# Designing a nanobody against a bacterial DUF2442 domain-containing protein

The target, a bacterial DUF2442 domain-containing protein: MTTLTLEIEPFASQISVTDERLIVDLADGRSLSVPLAWYPRLIYASPTERQNWQLLGDGYAIEWTDLDEHIGIEGLLAGRRSGESQQSLERWLATRSSSAS

The starting nanobody, numbered sequentially along its chain: QVQLQESGGGLVQPGGSLRLSCAASGFTFSERSMYWVRQAPEKGLEWVSTIMKSGTNLYYKDSVKGRFTVSRDNAKNTLYLQMNSLKPEDAAQYYCAAYARKDKRGDEYRGQGTQVTVSS

Co-folded model of the target and the binder:
Amino acid sequence: MTTLTLEIEPFASQISVTDERLIVDLADGRSLSVPLAWYPRLIYASPTERQNWQLLGDGYAIEWTDLDEHIGIEGLLAGRRSGESQQSLERWLATRSSSAS
Amino acid sequence: QVQLQESGGGLVQPGGSLRLSCAASGFTFSERSMYWVRQAPEKGLEWVSTIMKSGTNLYYKDSVKGRFTVSRDNAKNTLYLQMNSLKPEDAAQYYCAAYARKDKRGDEYRGQGTQVTVSS
Repeated sequence: MTTLTLEIEPFASQISVTDERLIVDLADGRSLSVPLAWYPRLIYASPTERQNWQLLGDGYAIEWTDLDEHIGIEGLLAGRRSGESQQSLERWLATRSSSAS
Repeated sequence: QVQLQESGGGLVQPGGSLRLSCAASGFTFSERSMYWVRQAPEKGLEWVSTIMKSGTNLYYKDSVKGRFTVSRDNAKNTLYLQMNSLKPEDAAQYYCAAYARKDKRGDEYRGQGTQVTVSS
């Protein structure tokens, strides 16, 4: 069980979010598919919010500004899930229900 | 126009500390995620840390966790990076950055950088 390390920098190039998966295409030609449940804010997000992602820099990370969510490619390759506590998630969900704009 | 101006770099001994600052203007700082990247000679650009617009969601590259702390002061339009327990491998030009636009391509504003040197 050895993680491959390529000489090509594995930056994200394209993101797809389904109801069940986060799919990340990498510039080196690989594609990662992880359970969406790893990132609860994406679970609770609307389809429009899920599509409103941006790449940081050349693709070091993925940001969803509407969700205040960041997923680093290094962590994604390592299998890292969201580290957000349930309490933090509940506070975030509460702010969404009170937002008018 | 957007301006990002880093400061606080310098020469430090291994185990030492530095605090970097990044003064920002020309955009609504409080509405943007900010991040630090670095580039060492003969190496590619490396992401170091991100702080989301709220100031409470903080992210770090694994090799700097526990040693570096990112923070922001939205009232002063300033981003900070506190670097403790510095190692020779941390020596690099450090840049602060922000998204240029809300698009898929990841265009960013980046300052001219500030040099961190860790002498052996």

All structures and effects on binding here are computed predictions, plausible perhaps, but not measured.

Round 1. With S54→H in CDR2 and D103→Q in CDR3, the binder's predicted hold on the target is essentially unchanged. S54 hydrogen-bonds to target D68, which the histidine only grazes, and either residue at 103 hardly reaches target Q54. Meanwhile binder R105 gains a hydrogen bond to the backbone of target S13, so the serine's bond may be either dispensable or compensated. The starting design stays.

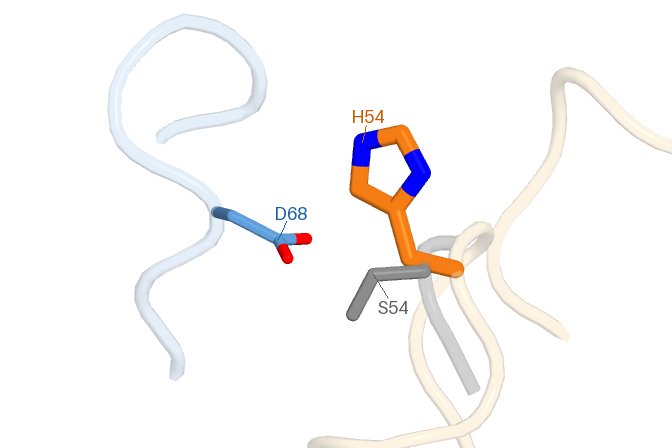
S54→H beside target D68, with the old side chain in gray, the new one in orange and the target in blue. Throughout, dashed lines are the polar contacts of just the one model drawn; the text goes by what most predictions agree on, which may be fewer bonds.

Round 2. Next come S33→Y in CDR1 and Y59→W in CDR2, and the predicted verdict is a loss. S33 hydrogen-bonds to target E63 and Y59 rests against target H70, but the variant cannot be placed reliably on the target. Both substitutions add bulk, so crowding is a reasonable guess, though neither can be blamed individually. Both are dropped.

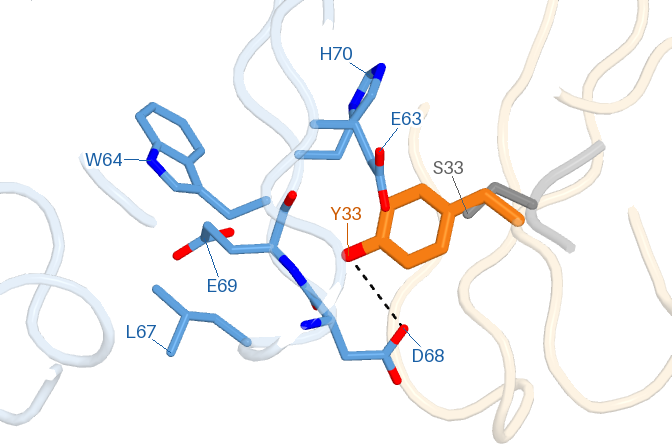
S33→Y with target E63, W64 and L67 through H70.

Round 3. Here R101→S and G106→F, both in CDR3, are examined, and predicted binding is unaffected. Position 101 only skims target Q54 before and after. The glycine hardly meets target L55, whereas the phenylalanine lies against target L55, G57, D58 and G59. That extra contact brings the pair no net benefit, and neither is kept.

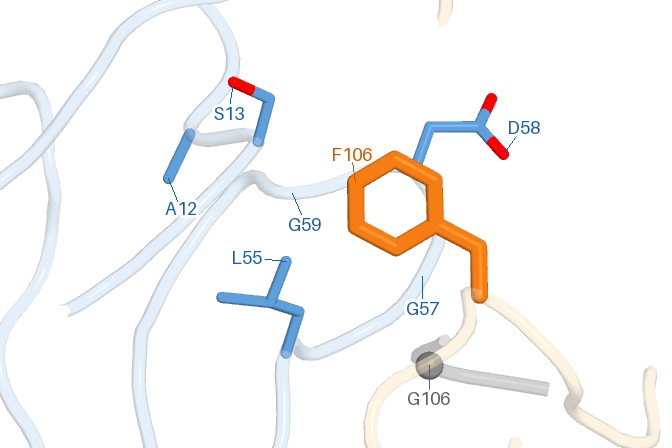
G106→F with target A12, S13, L55, G57, D58 and G59.

Round 4. With N57→V in CDR2 and D103→G in CDR3, the modelled grip loosens. N57 hydrogen-bonds to both the side chain and the backbone of target D68, while D103 only brushes target Q54. The variant has no dependable binding geometry to inspect. A valine side chain cannot hydrogen-bond, and glycine could make CDR3 floppier, so either might contribute. The pair is discarded.

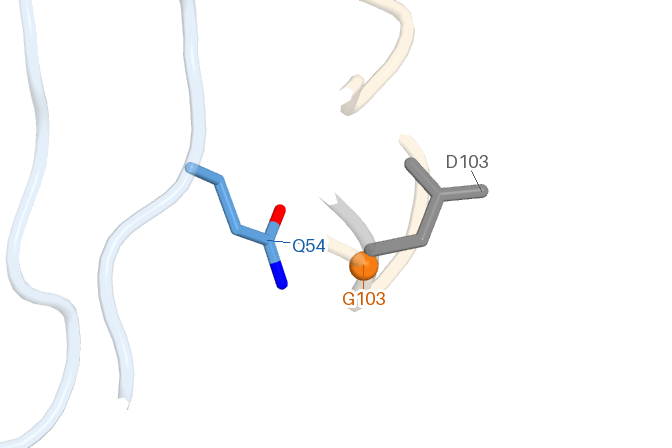
D103→G beside target Q54.

Round 5. For N57→P alone, the computed verdict is a loss. Again the binder's placement is uncertain, but this time position 57 is responsible. Proline cannot reproduce the asparagine's hydrogen bonds to target D68, and it also restricts the backbone, so the cost could lie in polarity, in the shape of CDR2, or in both. N57 stays.

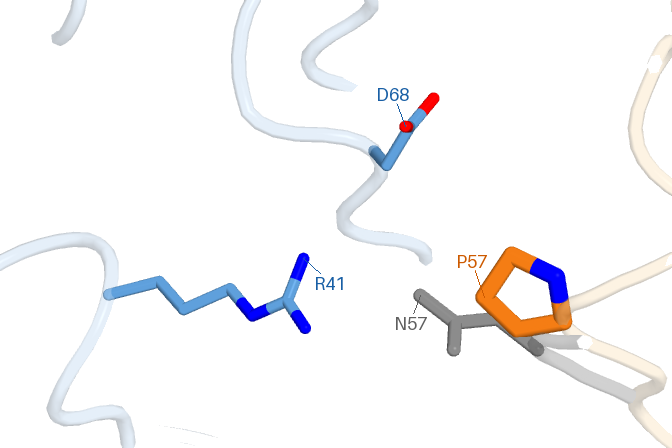
N57→P with target R41 and D68.

Round 6. Here the substitution is K53→L in CDR2, and binding is expected to stay about the same. Lysine and leucine both make only glancing contact with target T65 and D68, suggesting that the positive charge contributes little in this pose. Binder Y99 also loses its hydrogen bond to the backbone of target L55, at no evident cost. The leucine is not retained.

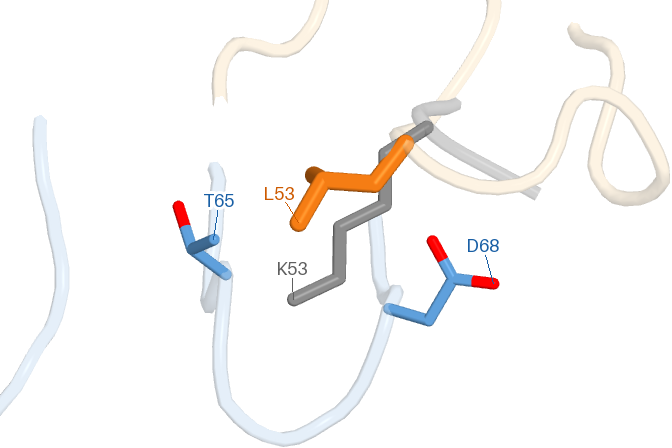
K53→L with target T65 and D68.

Round 7. With G106→N, the predicted hold is much as before. The glycine's faint contact with target L55 disappears, and the asparagine finds no consistent partner. With so little lost and nothing gained at the interface, a neutral result makes sense, and the glycine remains.

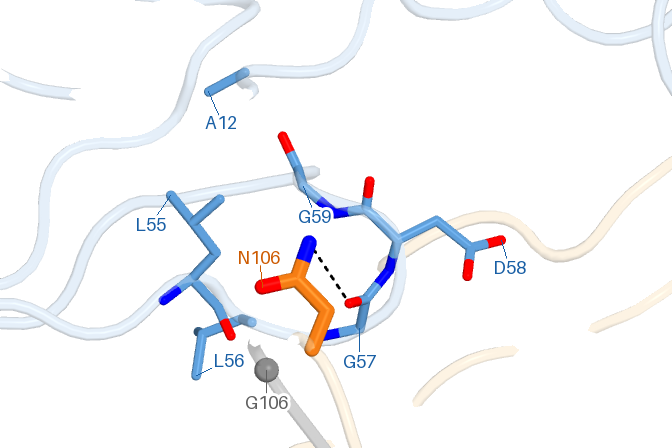
G106→N with target A12 and L55 through G59.

Round 8. Y99→F in CDR3 draws a neutral verdict from the prediction. The tyrosine lies along target Q54, L55 and L56 and hydrogen-bonds to the backbone of the latter two. Phenylalanine, which lacks the hydroxyl, keeps the packing and loses the bonds, so they appear to add little. The starting sequence is still the best design so far.

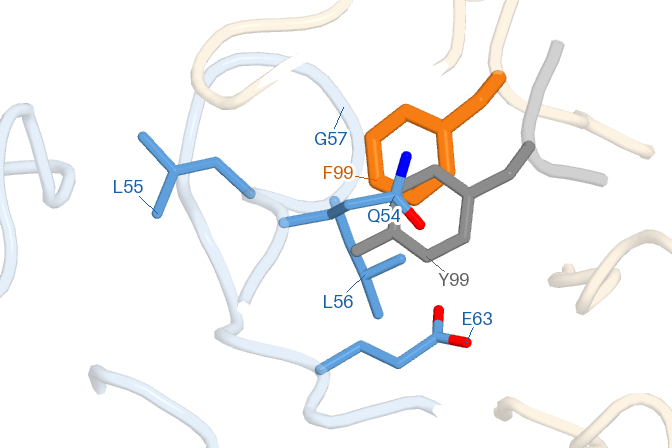
Y99→F with target Q54 through G57 and E63.

Round 9. Here R101→K and K104→H are examined together in CDR3, and predicted binding is enhanced. Position 101 stays at the fringe of target Q54. H104 packs against target W53 as the lysine does, but in this model lacks its hydrogen bonds to the backbone of target Q51 and W53. In CDR2, M52 gains packing against target H70 and K53 against target D68, while N57 loses its bonds to that aspartate. Binder Y99 also loses its bond to target L55. These mixed changes do not clearly explain the gain, and neither substitution can claim it alone. Both are carried forward in the best design so far.

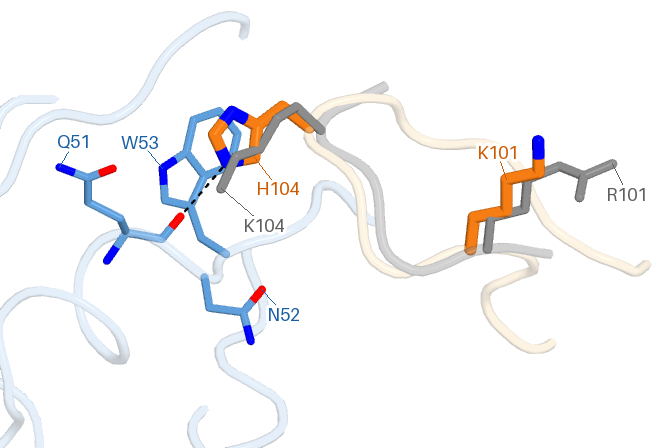
K104→H and R101→K, with target Q51, N52 and W53.

Round 10. With N57→R, the predicted hold tightens greatly. In the best design so far, the asparagine only skirts target R41 and D68. The longer arginine forms a salt bridge with target E69, hydrogen-bonds to the backbone of target D68 and lies against target R41. That puts two positive charges close together, but guanidinium groups can stack, particularly with a carboxylate nearby. Pairing with this acidic stretch probably outweighs any repulsion. R57 is carried forward with K101 and H104.

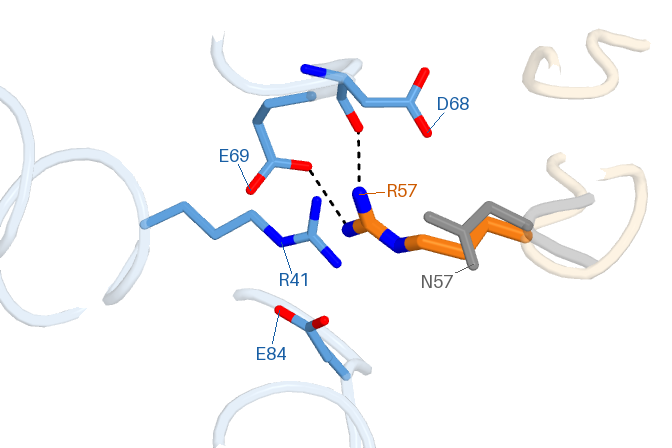
N57→R with target R41, D68, E69 and E84.

Round 11. For S33→D, the computed verdict is a large loss. The serine's hydrogen bond to target E63 gives way to a carboxylate pressed against that same glutamate. The aspartate does hydrogen-bond to target T65, and other contacts appear, including a salt bridge from binder R57 to target E84, although binder K53 no longer packs against target D68. Repulsion between the two acids most likely overwhelms the additions. S33 stays.

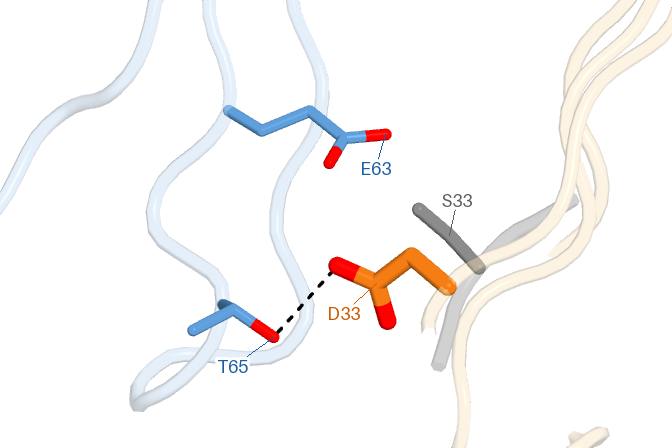
S33→D with target E63 and T65.

Round 12. Here R57→Q is combined with R105→M in CDR3, and modelled binding is sharply diminished. Glutamine hydrogen-bonds to target R41 but gives up the salt bridge to target E69 and the bond to the D68 backbone. M105 settles against target L55, which R105 scarcely reaches. Elsewhere, binder Y35 loses its packing with target Y60, and binder K61 its salt bridge with target E9. Round 10 makes the removal of R57 the likelier cause, though the methionine is not tested separately. Neither is kept.

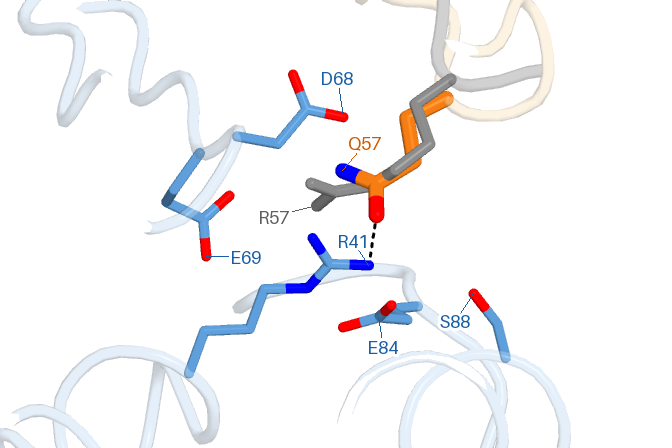
R57→Q with target R41, D68, E69, E84 and S88.

Round 13. With Y35→I in CDR1, the expected hold is about the same. The tyrosine packs against target L56 and Y60, both nearly out of reach for the shorter isoleucine. Binder Y99, however, gains packing and a hydrogen bond at the backbone of target G57. Either that compensates or the ring at 35 matters less than its contacts suggest. The best design so far keeps Y35.

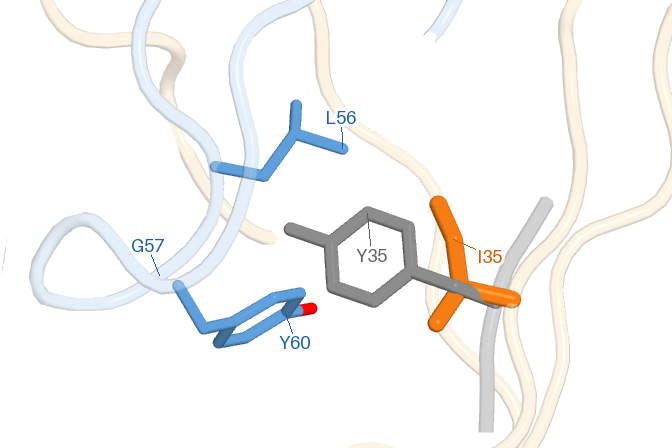
Y35→I with target L56, G57 and Y60.

Round 14. Y59→N and G106→S are tried together, and the predicted verdict is a heavy loss. The tyrosine's packing against target H70 goes, and the asparagine makes no lasting contact. At 106, a main-chain hydrogen bond with target G57 is exchanged for bonds to the backbone of target L55 and packing against target Q54. Binder Y35 trades target Y60 for H70, which also gains a hydrogen bond from binder T50. The missing ring is a plausible cause, but this pair cannot separate it from the changes in CDR3. Both are dropped.

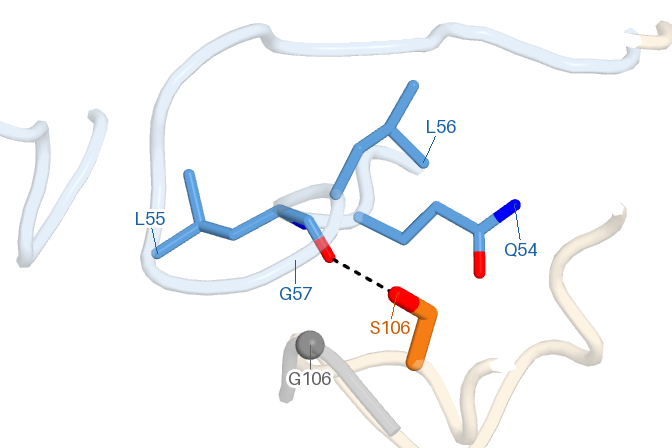
G106→S with target Q54, L55, L56 and G57.

Round 15. Here T50→Q in CDR2 is examined, and predicted binding falls steeply. Threonine sits against target H70. Glutamine keeps that contact and adds a hydrogen bond to target E63, while binder Y99 picks up target T65. The contacts therefore do not explain the result, although a longer polar side chain may be costly to accommodate here. T50 stays.

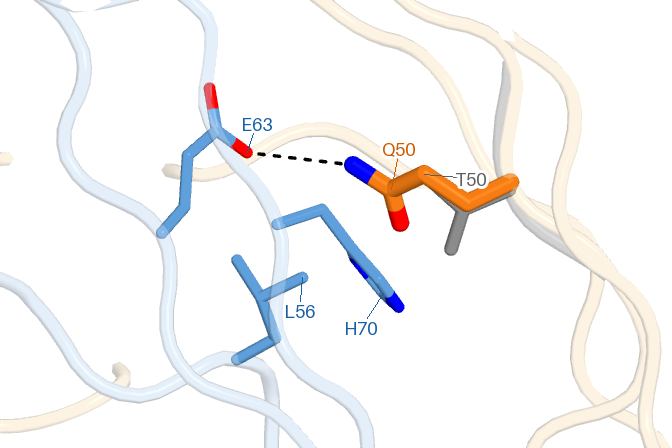
T50→Q with target L56, E63 and H70.

Round 16. With Y99→L, the computed hold hardly changes. By now the tyrosine packs only against target Q54, whereas leucine also reaches target L56 and E63. Further along CDR3, the backbones of K101 and D103 hydrogen-bond to target Q54, and K102 forms a salt bridge with target D66, all without a net gain. Taken with round 8, this suggests that position 99 accepts different sizeable hydrophobic side chains. The leucine is not adopted.

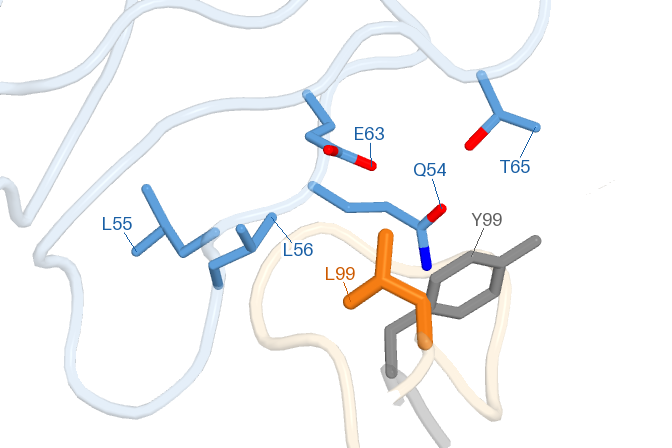
Y99→L with target Q54, L55, L56, E63 and T65.

Round 17. For Y59→N on its own, the predicted verdict is a large loss. The tyrosine's packing against target H70 shrinks to a marginal contact. As in round 14, binder Y35 and T50 make new contacts with that histidine, and here binder Y99 also meets target G57, but none of this rescues the design. The substitution is thus damaging without G106→S, probably because a small amide cannot replace a broad aromatic surface against the imidazole. Y59 stays.

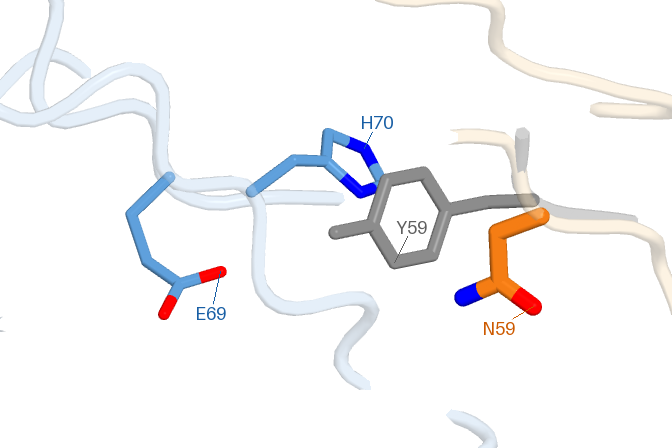
Y59→N with target E69 and H70.

Round 18. Here the substitution is H104→V, and predicted binding is diminished. In the best design so far, modelled with R57 present, H104 both packs against target W53 and hydrogen-bonds to the backbone of target Q51 and W53. Valine loses all of this and merely grazes target Q54. Lysine and histidine can each reach the tryptophan and donate hydrogen bonds, which is probably what the short, nonpolar valine lacks. H104 is retained.

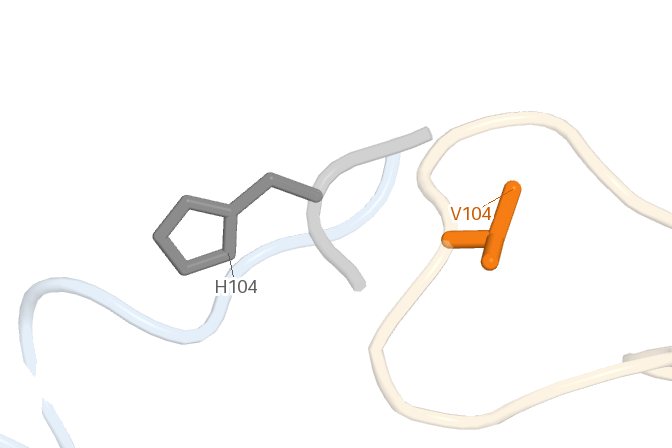
H104→V, with the old binder laid onto the new pose and no target residue close enough to be drawn.

The best design overall comes from round 10. It carries N57→R, R101→K and K104→H, has a confidently modelled interface, and is predicted to bind far better than the starting nanobody.

Its sequence: QVQLQESGGGLVQPGGSLRLSCAASGFTFSERSMYWVRQAPEKGLEWVSTIMKSGTRLYYKDSVKGRFTVSRDNAKNTLYLQMNSLKPEDAAQYYCAAYAKKDHRGDEYRGQGTQVTVSS

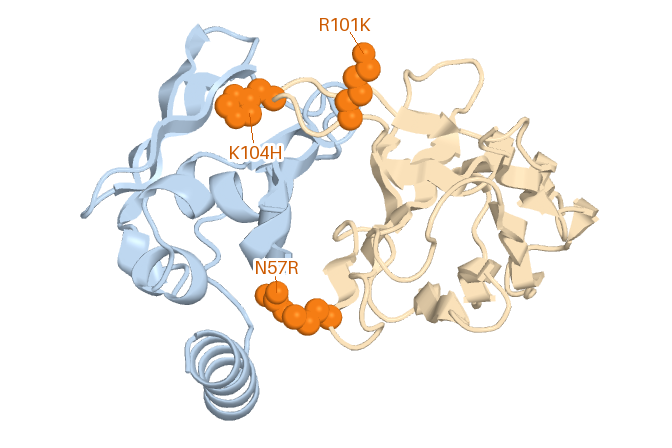
The whole final complex, with the target in pale blue, the binder in pale orange and the side chains that differ from the start as orange spheres.

The predictions favor a binder whose CDR2 complements target D68, E69 and H70. The clearest gain is arginine at 57, long and positive enough to pair with target E69 while bonding to the D68 backbone. Against target H70, they favor tyrosine at 59 and the compact threonine at 50. In CDR1, position 33 appears to need a small, neutral hydrogen-bond donor such as serine facing target E63. In CDR3, position 104 does best with a side chain that can lie against target W53 and bond to the nearby backbone, with histidine favored in combination with K101.

The framework also contributes in the model, with W47 against target Y60 and H70, K61 paired with target E9 and E74, and D62 with target R80, though no round tests these positions. Binder positions 35, 53 and 99 tolerate the hydrophobic replacements tried, without improving.

The predictions argue against an acid at 33, glutamine at 50, proline at 57, asparagine at 59 and valine at 104. Enlarging 33 and 59 together also fares poorly, as do valine and glutamine at 57, though only paired substitutions speak to these. Extra contacts alone are a poor guide, since several variants add them with no gain in predicted binding.